The binder covers a largely helical surface on an HTH rpiR-type domain-containing protein from an unclassified Oscillibacter, whose sequence here may be just one domain. A leucine-rich patch forms much of this surface, with glutamates along one edge and arginines and a serine nearby.

Target sequence: MERLTPAHRRYLAAIYDLSHAMRDVSTAELAKALHVTKPSVTRMSAVLMDKGFLVRKRYGKIYLTDTGFLAARDFKRKALQLQSLLPRLGLDLTEGESFELSCLLAASLPERALETREA

The starting design is a 72-residue minibinder: QRLSPSEQRAAFLLAREIVLPHVNSAREEYEEALERKEESGGDDEDAVEEVAEAEAEWLLIRNLFYRVFGRQ

Computed backbone of the complex, before any changes:
Amino acid sequence: MERLTPAHRRYLAAIYDLSHAMRDVSTAELAKALHVTKPSVTRMSAVLMDKGFLVRKRYGKIYLTDTGFLAARDFKRKALQLQSLLPRLGLDLTEGESFELSCLLAASLPERALETREA
Amino acid sequence: QRLSPSEQRAAFLLAREIVLPHVNSAREEYEEALERKEESGGDDEDAVEEVAEAEAEWLLIRNLFYRVFGRQ
Repeated sequence: MERLTPAHRRYLAAIYDLSHAMRDVSTAELAKALHVTKPSVTRMSAVLMDKGFLVRKRYGKIYLTDTGFLAARDFKRKALQLQSLLPRLGLDLTEGESFELSCLLAASLPERALETREA
Repeated sequence: QRLSPSEQRAAFLLAREIVLPHVNSAREEYEEALERKEESGGDDEDAVEEVAEAEAEWLLIRNLFYRVFGRQ
């Protein structure tokens, strides 16, 4: 029941987005997308692989597991939902700040608090 | 649909309460990375990079927190 950090979630979201744009996600492409070094990507990938969210294949290629894909998709859905609510707070945020704040909120809120399928 | 002024304030304070632990956790991770680097003698390339990454993460979250919520 280990909680994902904001950095973990940022990596998963980036891999998820790149997977839609590219056939193969490389360490180099992820480093470029996140503005970090390749060693940083390698180290975080090992952490995420240990947690069961991705696999690393030959030549630095990175793939989400089914668990990682669902986690990234669900996380992004929650973050975007929260982002749509932020204008109610009256905050003067850039789009990037708004998304980042929403990611932090999505990472902390209990699953029960964000559930939307009760009808 | 717009929240009432009191609901907006409650949501703002709740959001602040939710986000503040992330600032504290990122700071703690940075401090722990510094300890690991010092224990390694200070020149282990993996430890140096870990410290730089943890610092960047902490400052990113801290600066966002201050911009959104201030120090009140």

Its first helix lies against target L89, L91, L104 and L105. Its second runs from target S40 and R43, past R10, to E97, E100 and L101. All structures and outcomes here are computed, and none is a laboratory measurement. Each step mutates the current lead, the best design so far, and is compared with it.

## Step 1: L3V and A11E

Binder L3, in the N-terminal loop, grazes target R88, while A11 in the first helix rests on target L89. Together, L3V and A11E give a large predicted loss in binding, and the variant has no reliable pose. A charged glutamate against leucine is a plausible cause, though the valine may contribute.

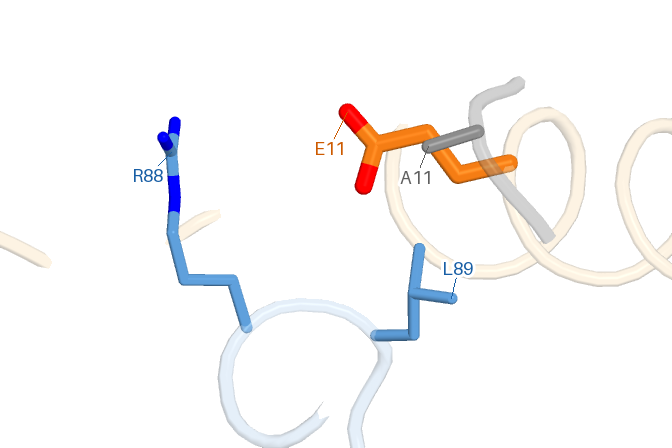
A11E is shown near target R88 and L89, with the old side chain gray, the new one orange and target residues blue. Dashes in these pictures mark polar contacts in a single prediction; the description keeps to bonds found in a majority of the models.

## Step 2: I18L and E57L

In the binder's first helix, I18 packs against target L105. In the second, E57 touches target A7, hydrogen-bonds to its backbone and forms a salt bridge with target R10. The pair is predicted to diminish binding, and no pose is trustworthy. Leucine cannot make either polar bond, which may matter more than the change of branching at 18.

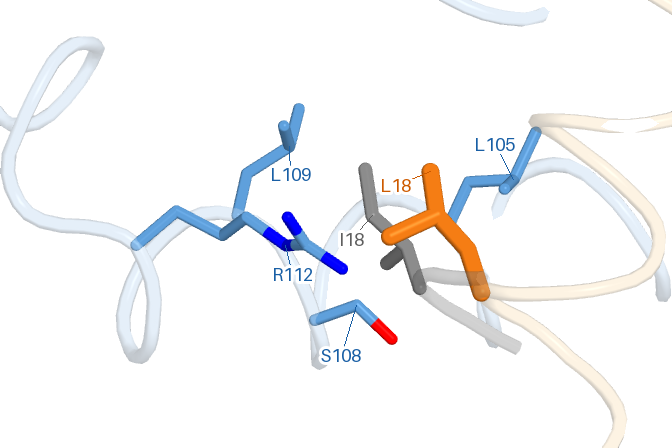
I18L is shown with target L105, S108, L109 and R112.

## Step 3: V19F and H22I

Binder V19 sits on target L104 and L105. One turn along, H22 contacts target P6 and L104 and hydrogen-bonds to S108 and the L104 backbone. The result is a large predicted loss, with the binder's placement uncertain. Isoleucine lacks histidine's hydrogen-bonding groups, and phenylalanine may crowd the leucines, but the two effects cannot be separated.

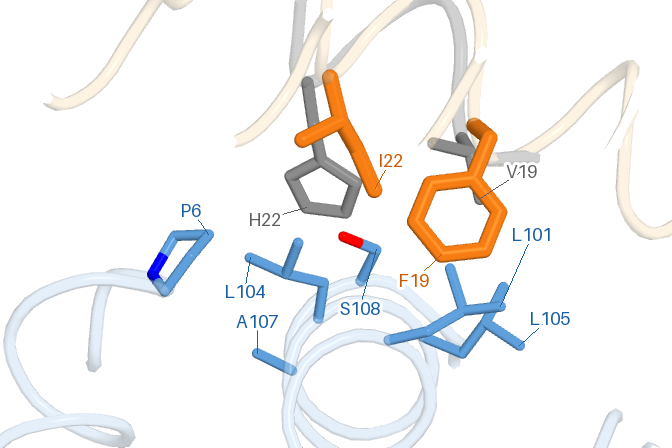
H22I and V19F are shown among target P6, L101, L104, L105, A107 and S108.

## Step 4: L3W

This mutation puts a large ring in place of binder L3, which only brushes target R88. Predicted binding is essentially unchanged, so the starting design remains the current lead. Tryptophan does lie against R88, suggesting that this loop has room for bulk but gains little from it.

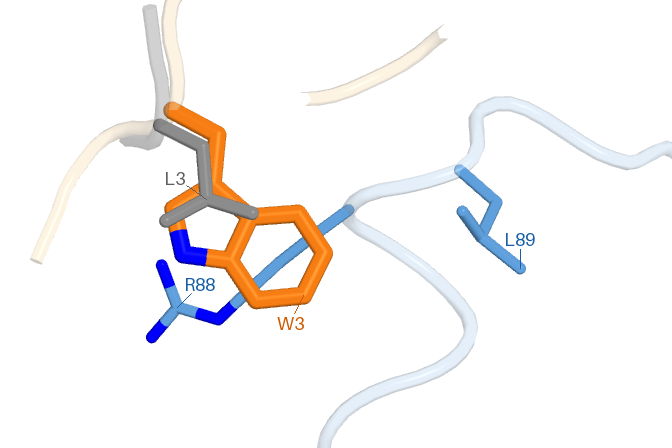
L3W is shown beside target R88 and L89.

## Step 5: L3V and E57S

Binder L3 has its light contact with target R88, and E57 its bonds to target R10 and the A7 backbone. A predicted loss follows, without a dependable pose. Serine is short and uncharged and cannot replace the salt bridge. That is a likely explanation, although L3V has now appeared in two losing variants.

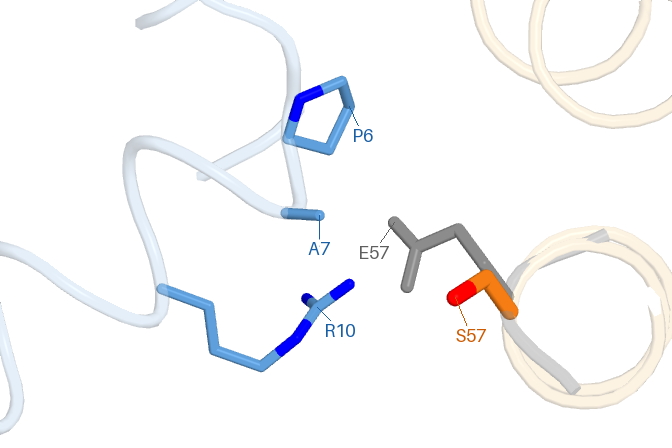
E57S is shown near target P6, A7 and R10, with the variant laid onto the earlier design's pose.

## Step 6: A15M

Binder A15, midway along the first helix, just reaches target L105. Methionine here is predicted to boost binding, and the variant becomes the current lead.

M15 packs against target L89, L91 and L105. Its long, flexible, nonpolar side chain probably fills space that alanine leaves empty among the leucines. The gain comes even though binder F12, E57 and F69 lose their packing on target L91, A7 and L101, respectively.

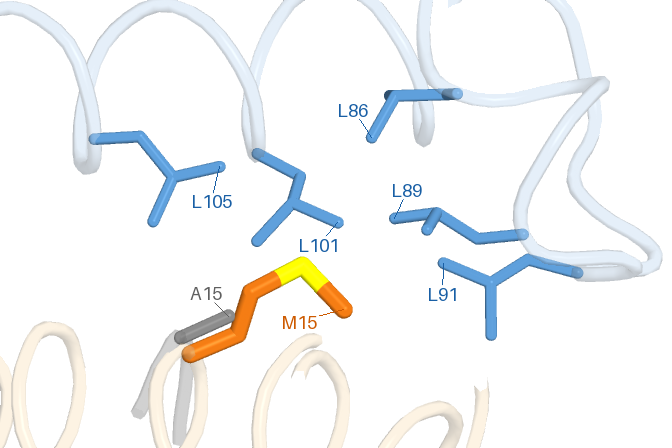
A15M is shown among target L86, L89, L91, L101 and L105.

## Step 7: V19A, L60Y and R67Q

In the current lead, V19 lightly touches target L101, L104 and L105. On the binder's second helix, L60 rests on target E100, and R67 lies along target E97 in a salt bridge. These mutations bring a large predicted loss and leave the pose unresolved. Less nonpolar surface at 19, more bulk at 60 and the missing charge at 67 could each contribute.

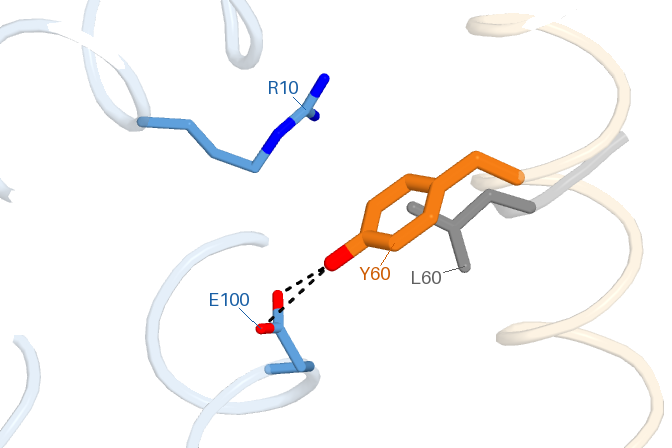
L60Y is shown with target R10 and E100.

## Step 8: E53D and Y66N

Binder E53 packs on and hydrogen-bonds to target S40, and forms a salt bridge with target R43. Y66, farther along the same helix, has no stable target contact. The combination yields a predicted gain, and both mutations join the current lead.

D53 keeps the hydrogen bond and salt bridge while giving up the packing. N66 also stays off the target, and binder E49 loses a hydrogen bond to target T37. A shorter acid may hold its partners with less flexibility, but the contacts do not explain the gain or assign it to either mutation.

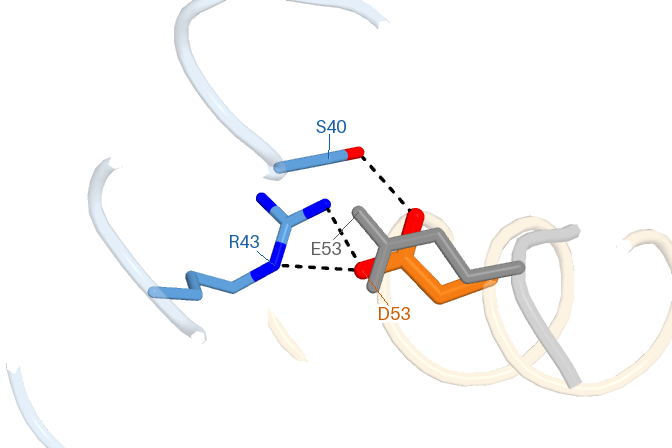
E53D is shown with target S40 and R43.

## Step 9: L3M, F12L and L64F

Binder L3 now packs on target R88 and L89 and makes a backbone hydrogen bond with R88. F12 skims target L91, and L64 in the second helix sits on target E97, E100 and L101. Changing all three is predicted to diminish binding sharply.

Yet M3 keeps the old contacts, L12 packs on L91, and F64 additionally reaches target L104. The contacts offer no clear cause, and a broader footprint evidently need not mean a better fit.

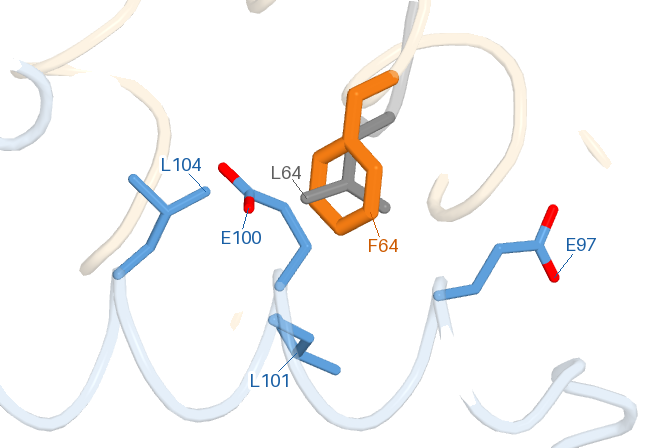
L64F is shown against target E97, E100, L101 and L104.

## Step 10: L14F and L60Y

Binder L14, in the first helix, has no consistent target contact, and L60 grazes target R10. The outcome is a predicted loss.

F14 reaches target L109, and Y60 packs between target R10 and E100. Binder F12 regains target L91, while L64 shifts from target L101 to L104. One of the new rings may nudge the helices out of their preferred seating.

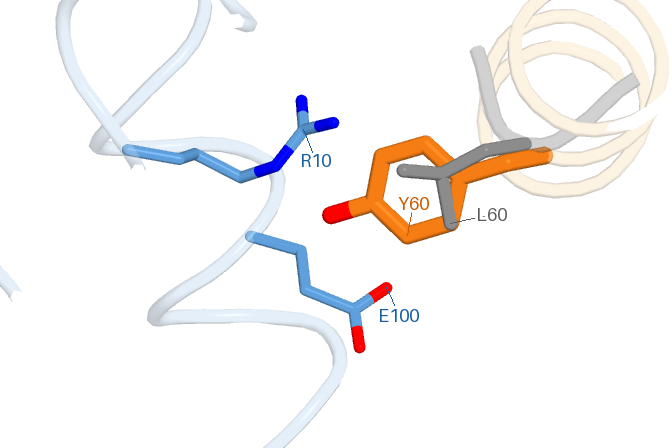
L60Y is shown with target R10 and E100.

## Step 11: D53S, L60G and L64I

All three sites lie on the binder's second helix. D53 bonds to target S40 and R43, L60 brushes target R10, and L64 contacts target E97, E100 and L101. Predicted binding falls.

S53 has only a faint contact with S40, G60 has no steady partner, and I64 keeps leucine's neighbors. Binder D46 picks up a salt bridge with R43, and E49 a hydrogen bond to target T37. These apparently fail to offset the changes, which remove the acid at 53 and add a glycine that may loosen the helix.

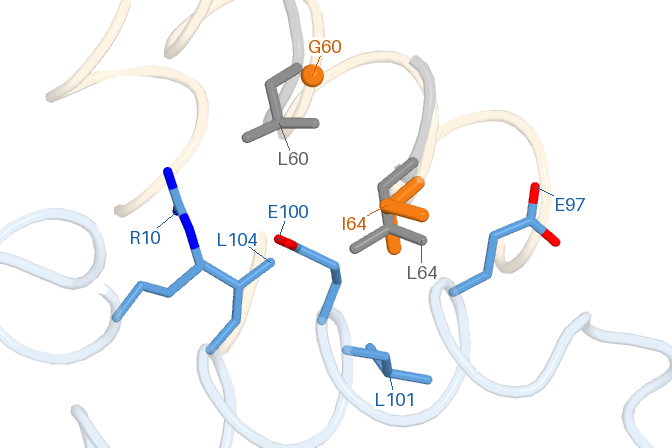
L64I and L60G are shown with target R10, E97, E100, L101 and L104.

## Step 12: L64M, R67Q and V68I

Near the end of the binder's second helix, L64 lies on target E97, E100 and L101, R67 pairs with E97, and V68 touches target L93. The predicted loss is large, and no reliable pose emerges. As in step 7, glutamine removes the positive charge facing E97. This makes R67Q a suspect, though neither step isolates it.

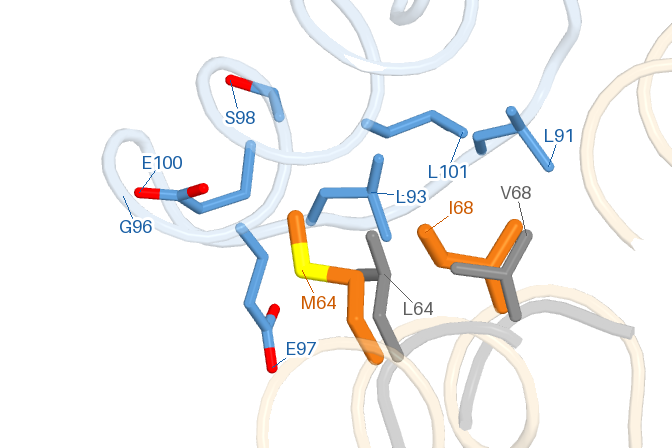
L64M and V68I are shown near target L91, L93, G96, E97, S98, E100 and L101.

## Step 13: H22N

Binder H22 rests on target L104 and hydrogen-bonds to its backbone and to target S108. Asparagine is predicted to diminish binding. N22 still touches L104 but makes neither hydrogen bond. Polarity alone seems insufficient: histidine's reach and ring geometry probably place its nitrogens where they are needed.

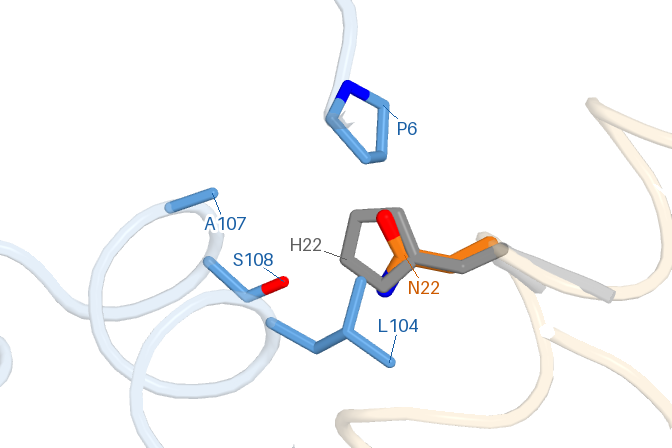
H22N is shown with target P6, L104, A107 and S108.

## Step 14: E57Q, R67F and F69Y

Binder E57 touches target A7 and pairs with target R10, R67 pairs with target E97, and F69 packs on target L101. A large predicted loss results, with the pose in doubt. The variant removes the charges behind both salt bridges and adds a hydroxyl near a leucine, any of which could hurt.

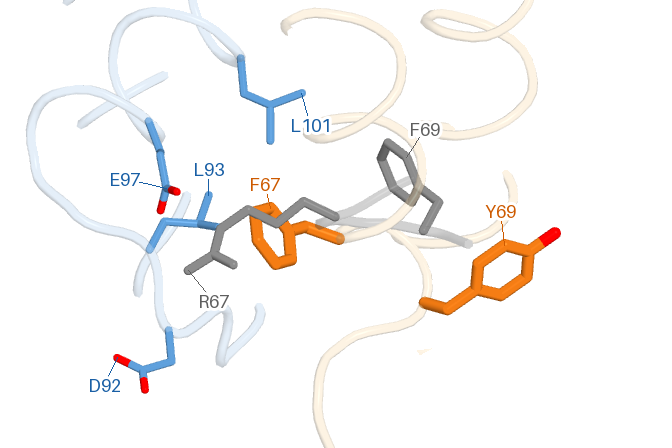
R67F and F69Y are shown near target D92, L93, E97 and L101.

## Step 15: E57Q

Here the only change is at binder E57, which contacts target A7 and forms the salt bridge with R10. On its own, this mutation gives a predicted loss.

Q57 barely reaches R10, and the salt bridge to target R43 passes from binder D53 to E50. Glutamine is nearly the same shape as glutamate, so the negative charge is probably what matters. The losses with leucine and serine at 57 fit that reading.

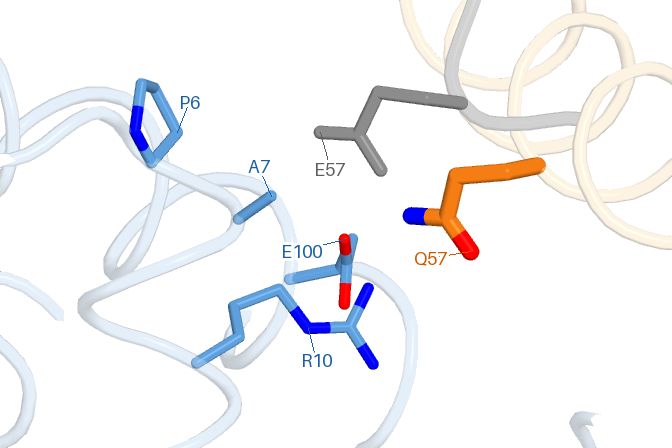
E57Q is shown with target P6, A7, R10 and E100.

## Step 16: R2L, L14F and E50V

Binder R2, in the N-terminal loop, lies against target R88. Neither L14 nor E50 has a steady target contact. The three mutations are predicted to boost binding, and all are carried into the current lead.

L2 keeps the packing on R88, while F14 and V50 lightly touch target R117 and R43, respectively. Removing a positive charge beside R88 may relieve repulsion, but no mutation can take sole credit. The presence of F14 here points toward L60Y as the problem in step 10.

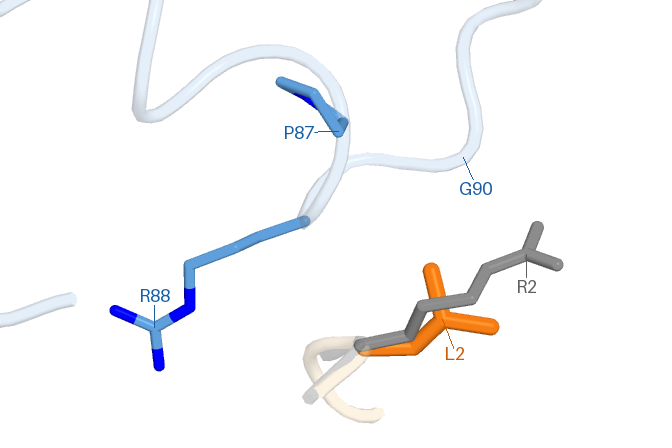
R2L is shown beside target P87, R88 and G90.

## Step 17: E49G and L60K

Binder E49 now packs on target R43 and forms a salt bridge with it, while L60 skims target R10 and E100. Predicted binding stays about level, and the current lead is kept.

G49 only grazes R43, and binder D53 gains packing on target S40. K60 forms a salt bridge with E100 but also presses against the like-charged R10. The gains and costs may simply cancel.

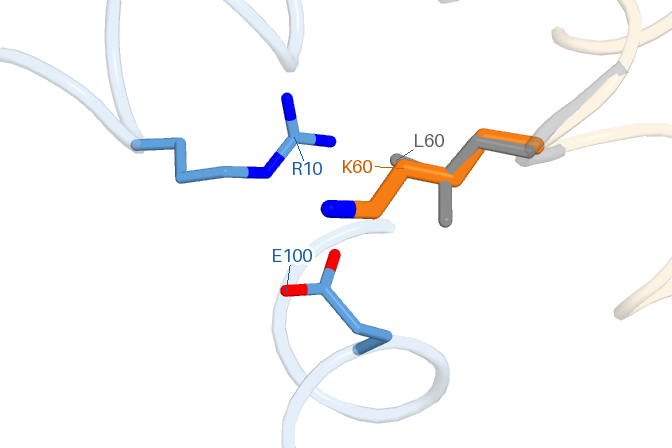
L60K is shown with target R10 and E100.

## Step 18: L60Y

This step changes only binder L60, with its light contacts to target R10 and E100. Tyrosine is predicted to diminish binding.

Y60 packs on both residues and hydrogen-bonds to E100, but binder V68 loses its contact with target L101. The rigid ring may prop the helix away from the leucine patch, a cost that the more flexible lysine might avoid.

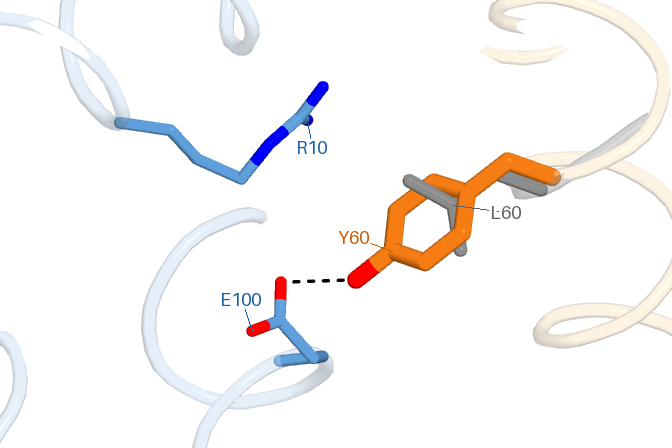
L60Y is shown with target R10 and E100.

## Step 19: Q1H, E49G and L60Y

Binder Q1 makes a backbone hydrogen bond to target R88, E49 pairs with target R43, and L60 brushes target R10 and E100. The combination produces a predicted loss.

H1 keeps the backbone bond, G49 loses the salt bridge, and D53 gains packing on target S40. Y60 again bonds to E100, while binder V68 loses target L101 and L64 loses target E97. The resemblance to step 18 suggests that tyrosine is again the main cost.

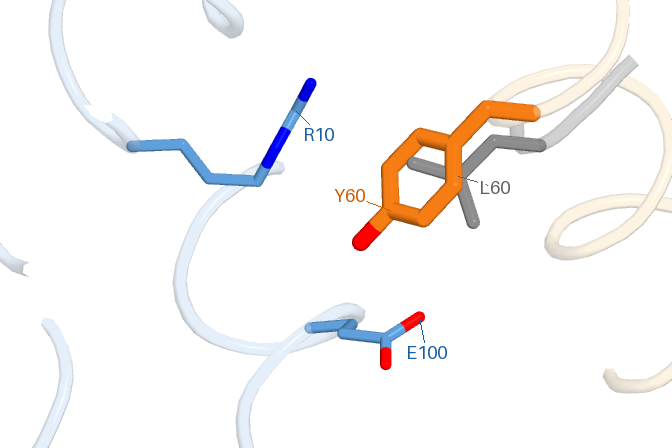
L60Y is shown with target R10 and E100.

## The final design

The best design overall comes from step 16 and carries R2L, L14F, A15M, E50V, E53D and Y66N. It shows a large predicted gain over the start, and its interface is modelled with confidence.

Final sequence: QLLSPSEQRAAFLFMREIVLPHVNSAREEYEEALERKEESGGDDEDAVEVVADAEAEWLLIRNLFNRVFGRQ

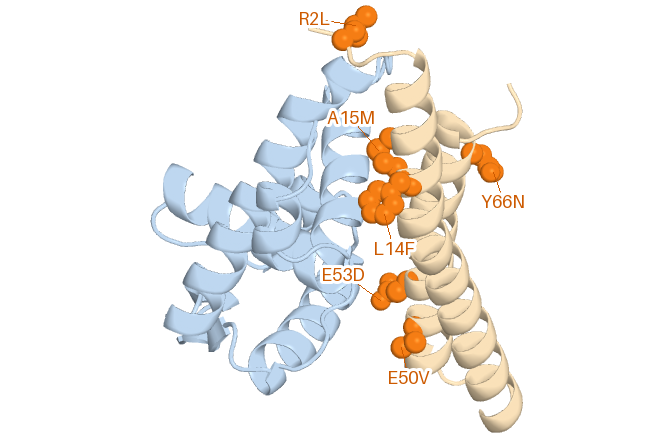
The whole final complex is shown with the target pale blue, the binder pale orange and side chains that differ from the start as orange spheres.

## What this target wants

The predictions favor nonpolar cover for the target's leucine patch. Binder L3, A11, M15, I18 and V19 cover target L89, L104, L105 and L109, while I61, L64, V68 and F69 cover L101 and L104. Methionine at 15 is the only mutation shown to give a predicted gain by itself. Binder residues 1 to 3 hold target R88 through backbone bonds and packing.

Around that core, the predictions favor histidine at binder 22 for target S108 and the L104 backbone, and glutamate at 57 for target R10. Each is supported by a single mutation. Aspartate at 53 for target S40 and R43, and arginine at 67 for target E97, also look worth keeping, though that evidence comes from combined changes. The acid at 49 appears more dispensable.

The predictions argue against tyrosine at 60, neutral residues at 57 and replacing H22 with a residue that misses its hydrogen bonds. More tentatively, they discourage charge at 11 and changes to V19 or L64. Added contacts at the polar edge seem to offer little when they loosen the packing on the leucines.